Nanobody substitutions against a bacterial TfoX/Sxy family protein

An aspartate on a helix brings a negative charge to this site on a bacterial TfoX/Sxy family protein, beside a stretch rich in alanine, glycine and proline. Nothing here is measured at the bench: all structures and outcomes are computed.

Target sequence: MAWKKPPESLIKAFLAALPDDPQAQRRKMFGFPCCFVNGQMFTGVHQDSVVVRLPQEQRDELIASGGAPFVPMPGRTMKEYIVVPVALQSDPAGLALWISKAFDYARSLPPKAATNPGGPRAAPRRRPVLPS

Starting nanobody: QVQLQESGGGLVQPGGSLRLSCAASGFTSSILLMRWYRQAPGEEREFVAFILIRNGYTNYADSVKGRFTISRDNGKNTLYLQMNSLKPEDTAVYFCVAYLSSYKTSWGQGTQVTVSS

Numbering is sequential along each chain, not by an antibody scheme. The starting design is the current lead until a variant outranks it. Its CDR2 meets that aspartate, target Asp60, while Arg35 in CDR1 hydrogen bonds to the backbone of target Ile63 and Gly67.

Y99F, in CDR3, is predicted to destabilize the complex greatly. Binder Tyr99 rests against target Ala68, whereas the phenylalanine variant has no reliable pose. Only a hydroxyl is removed, and the packing contact does not explain so large a loss.

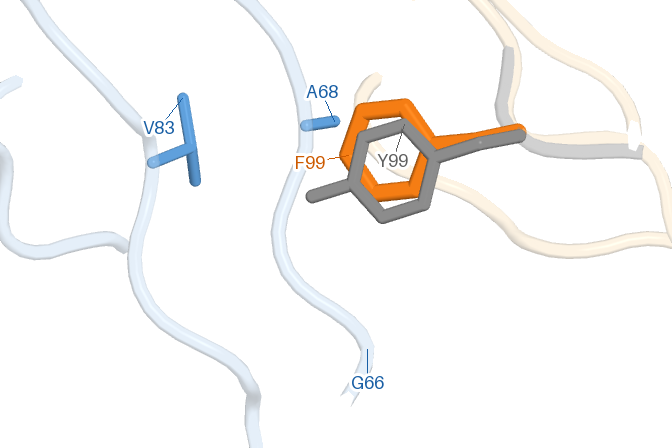
Y99F near target Gly66, Ala68 and Val83, with the old side chain gray, the new one orange and target residues blue. Each close-up shows one of several predicted models, with close polar atoms joined by dashes; the text goes by what most predictions agree on, which may be fewer bonds.

With L52A in CDR2, computed binding goes down sharply. Binder Leu52 lies against the ring of target Pro69. Alanine is probably too short to cover that nonpolar surface, and the variant cannot be placed with confidence.

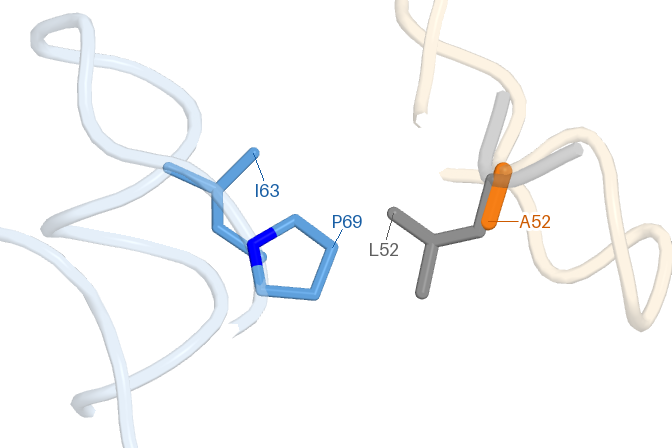
L52A, overlaid on the lead's pose, near target Ile63 and Pro69.

The CDR3 variant Y103T ranks far lower than the current lead. Binder Tyr103 leans on target His46, a contact that a short threonine may be unable to reach. No dependable pose emerges.

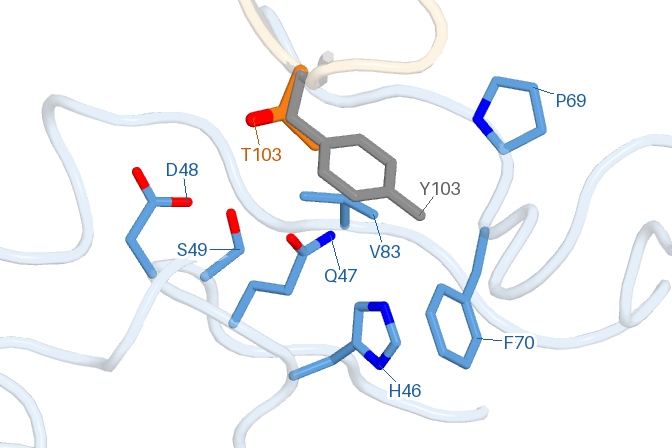
Y103T, overlaid on the lead's pose, near target His46, Phe70 and Val83.

Y103I is expected to be a much weaker binder. Isoleucine offers a hydrophobic but branched surface in place of the flat ring against target His46, and the docking becomes uncertain. Nonpolar character alone seems insufficient.

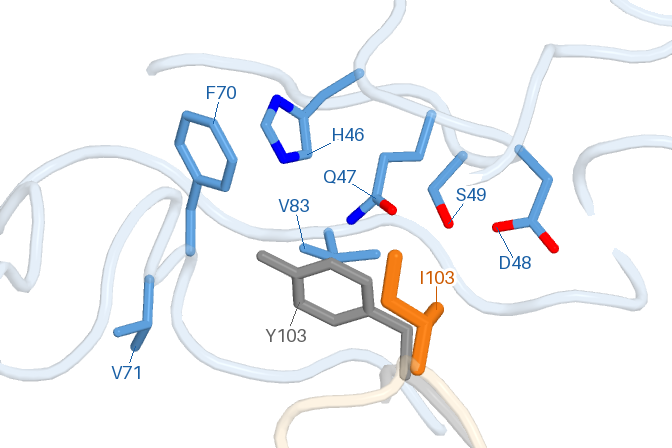
Y103I, overlaid on the lead's pose, near target His46, Phe70 and Val71.

Y103Q ranks worse, again without a trustworthy pose. The drop is smaller than with threonine or isoleucine, perhaps because glutamine keeps some of tyrosine's reach and a polar tip, though it has no ring for target His46.

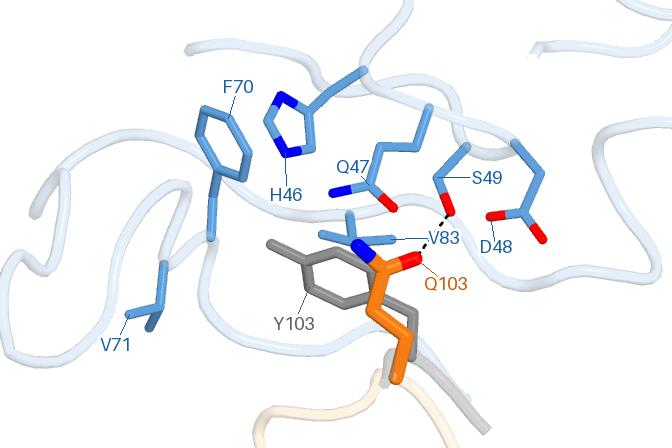
Y103Q near target His46, Gln47 and Ser49.

For Y103F, computed binding falls steeply. The ring that meets target His46 survives, yet the pose is no longer well defined. The series suggests that binder position 103 needs both ring and hydroxyl, although the starting contacts show no partner for the hydroxyl.

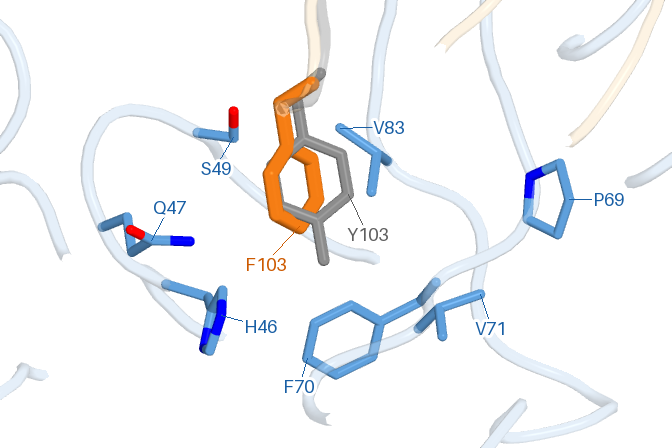
Y103F, overlaid on the lead's pose, near target His46, Phe70 and Val71.

L33K, in CDR1, is predicted to destabilize the complex severely. Binder Leu33 nestles against target Ile63, Ala68 and Pro69. Lysine would bring a charge into this nonpolar patch, which may be why no convincing pose remains.

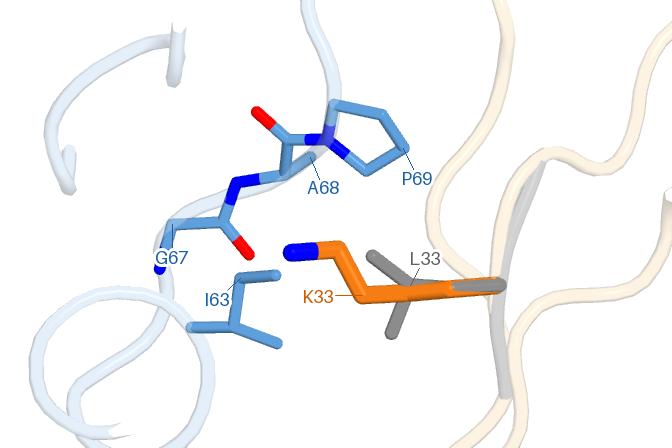
L33K, overlaid on the lead's pose, near target Ile63, Ala68 and Pro69.

R54Q, in CDR2, ranks higher than the starting design. Binder Arg54 only grazes target Gly75 and Thr77, while Gln54 hydrogen bonds to Thr77. The shorter, neutral amide appears better suited to this uncharged loop residue. This variant becomes the current lead.

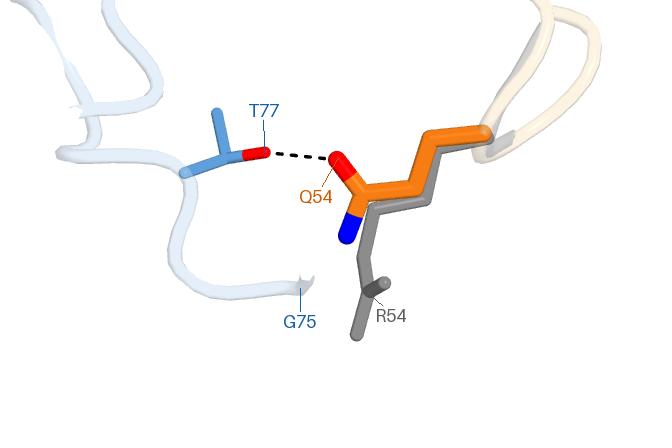
R54Q near target Gly75 and Thr77.

N59F, also in CDR2, is predicted to stabilize the complex. Binder Asn59 both hydrogen bonds to target Asp60 and packs against it; Phe59 keeps only the packing. A broad ring against the helix may more than repay the lost bond. The current lead now carries R54Q/N59F.

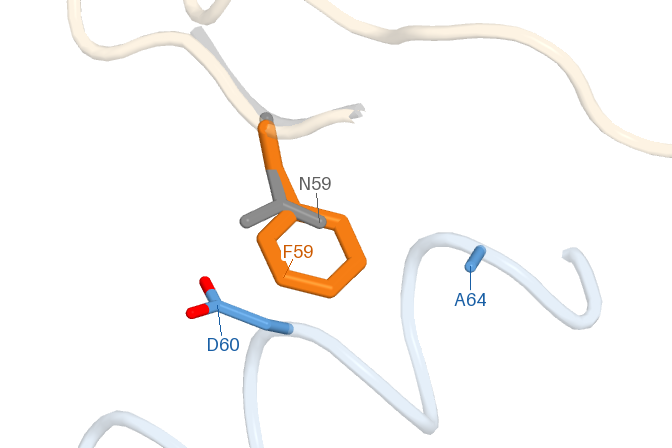
N59F near target Asp60 and Ala64.

With the reversion Q54R, computed binding goes down. The hydrogen bond to target Thr77 gives way to a glancing touch, and a new bond between binder Tyr103 and target His46 evidently does not compensate. Glutamine is thus preferred with either residue at binder position 59, and it stays.

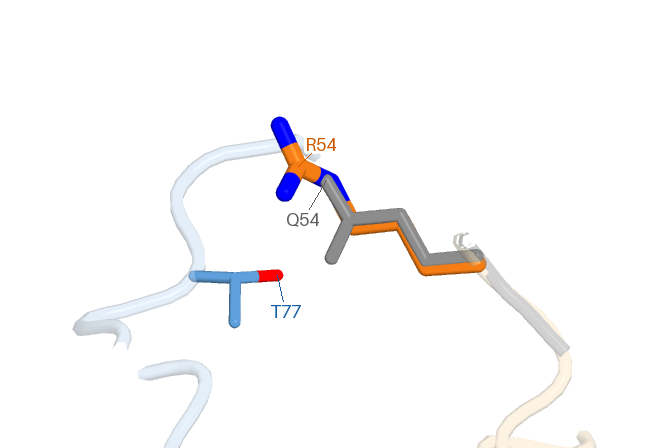
Q54R near target Thr77.

R35G/F50I/L52Y/Q54N ranks far worse than the current lead and has no reliable pose. On the binder, it removes Arg35 and its bonds to the target backbone, shrinks Phe50 against target Asp60 and Ile63, enlarges Leu52 against target Pro69, and shortens the amide that reaches target Thr77. Any of these could contribute, and their effects cannot be separated.

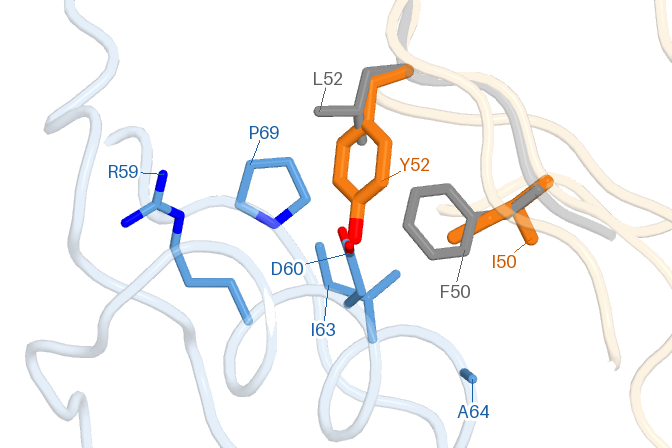
The L52Y and F50I substitutions, overlaid on the lead's pose, near target Asp60, Ile63 and Pro69.

F59L is expected to be a far weaker binder. Leucine replaces the ring lying on target Asp60, and the model no longer settles on a pose. It has neither phenylalanine's flat face nor asparagine's polar amide, either of which may suit a spot beside a carboxylate.

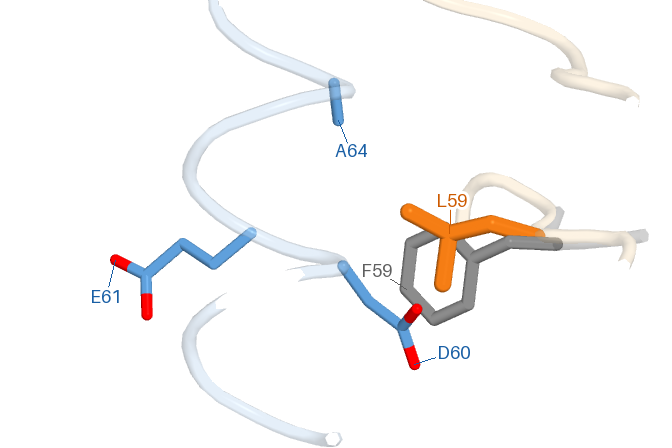
F59L, overlaid on the lead's pose, near target Asp60, Glu61 and Ala64.

L33N ranks much lower, with its placement uncertain. Asparagine is close to leucine in size but polar, a likely mismatch for target Ile63, Ala68 and Pro69. Taken with the lysine variant, this points to a need for hydrophobicity at binder position 33.

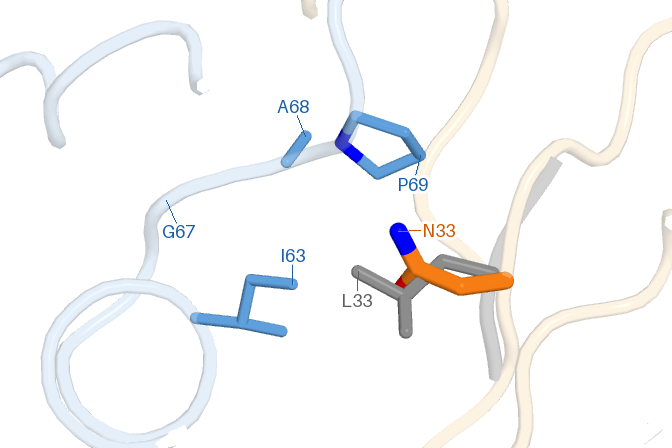
L33N, overlaid on the lead's pose, near target Ile63, Ala68 and Pro69.

Computed binding drops heavily with F59V. Valine probably covers less of target Asp60 than the ring does, and its side chain cannot hydrogen bond. As with leucine, no credible pose is found.

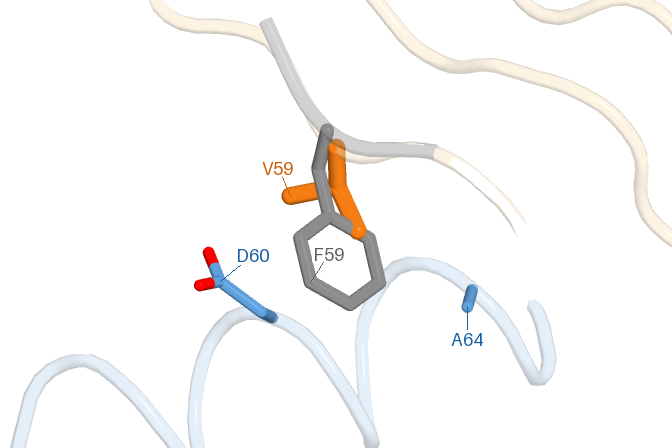
F59V, overlaid on the lead's pose, near target Asp60 and Ala64.

F50T/L52I/Y57I/Y103F is predicted to destabilize the complex markedly, leaving the pose unresolved. It alters the binder's packing on target Asp60, Ile63, Pro69 and His46, and removes the hydroxyl of binder Tyr57, a residue that hydrogen bonds to target Gln56 and Asp60. Y103F is damaging by itself in the starting design and might suffice here, so the other substitutions cannot be judged individually.

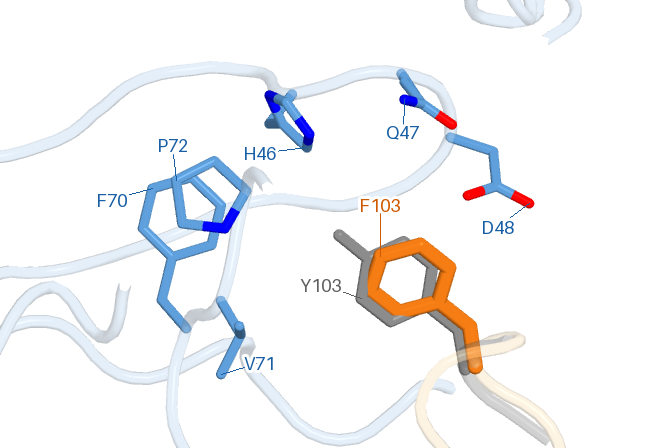
The Y103F substitution of this variant, overlaid on the lead's pose, near target His46, Phe70 and Val71.

Y57R/F59N/Y99T/T105S is expected to be a stronger binder than the current lead. Binder Arg57 trades tyrosine's hydrogen bonds for a salt bridge with target Asp60 and still packs against target Gln56. The restored Asn59 rests on Asp60, without the hydrogen bond it has in the starting design. In CDR3, Thr99 only brushes target Ala68, and position 105 has no persistent target contact before or after.

Elsewhere, binder Tyr103 gains packing on target Ala68 and a hydrogen bond to the backbone of target Val71, while binder Leu33 loses touch with target Ile63 and Pro69. Charge pairing and a resettled Tyr103 are plausible reasons for the gain, but no substitution is isolated. Tyrosine at binder position 99 is clearly dispensable in this combination, despite the Y99F result. The variant becomes the current lead.

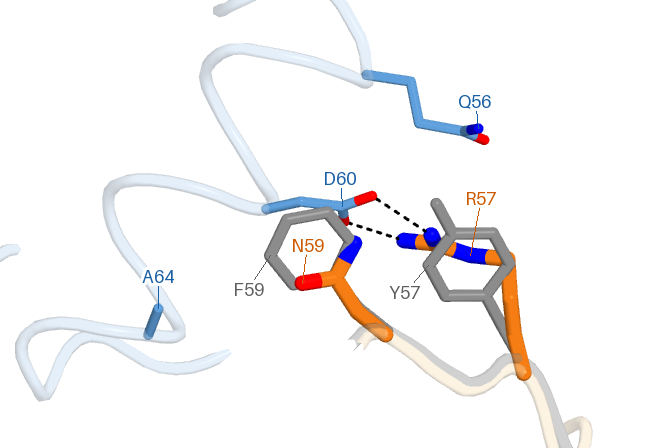
The Y57R and F59N substitutions near target Gln56, Asp60 and Ala64.

That design is the best overall. It differs from the start by R54Q/Y57R/Y99T/T105S, ranks far better, and has a confidently predicted interface.

Final nanobody: QVQLQESGGGLVQPGGSLRLSCAASGFTSSILLMRWYRQAPGEEREFVAFILIQNGRTNYADSVKGRFTISRDNGKNTLYLQMNSLKPEDTAVYFCVATLSSYKSSWGQGTQVTVSS

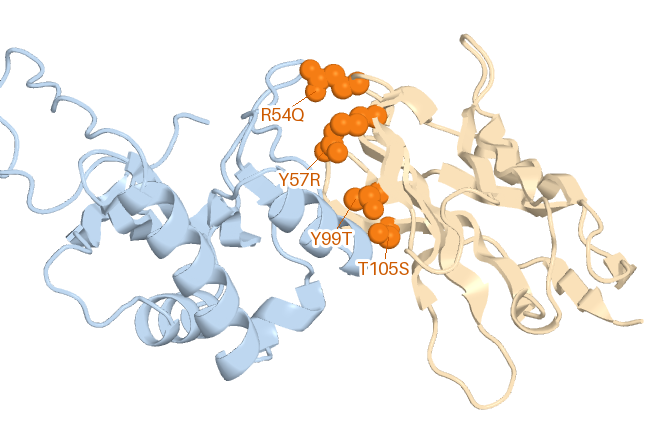
The whole final complex, with the target pale blue, the binder pale orange and side chains that differ from the start as orange spheres.

Along the target's helix, the predictions favor a binder that surrounds Asp60. The best design uses Arg57 for charge pairing, Phe50 for packing that extends to target Ile63, and Asn59 alongside. Phenylalanine outranks asparagine at binder position 59 when tested alone with Tyr57 present, while leucine and valine fare badly. Binder Arg35 and framework Tyr37 hydrogen bond to the target backbone between Ile63 and Gly67, and framework Phe47 covers target Ala64, though none of these is tested singly.

Along the target's loops, the predictions favor nonpolar side chains: binder Leu33 on Ala68, Leu52 on Pro69 and Leu32 on Val71. They also favor a neutral Gln54 for target Thr77, and an intact Tyr103, which in the best design packs on target Ala68 and Val83 and bonds to the Val71 backbone. They disfavor lysine or asparagine at binder position 33, alanine at 52, arginine at 54, phenylalanine at 99, and every replacement tried for Tyr103.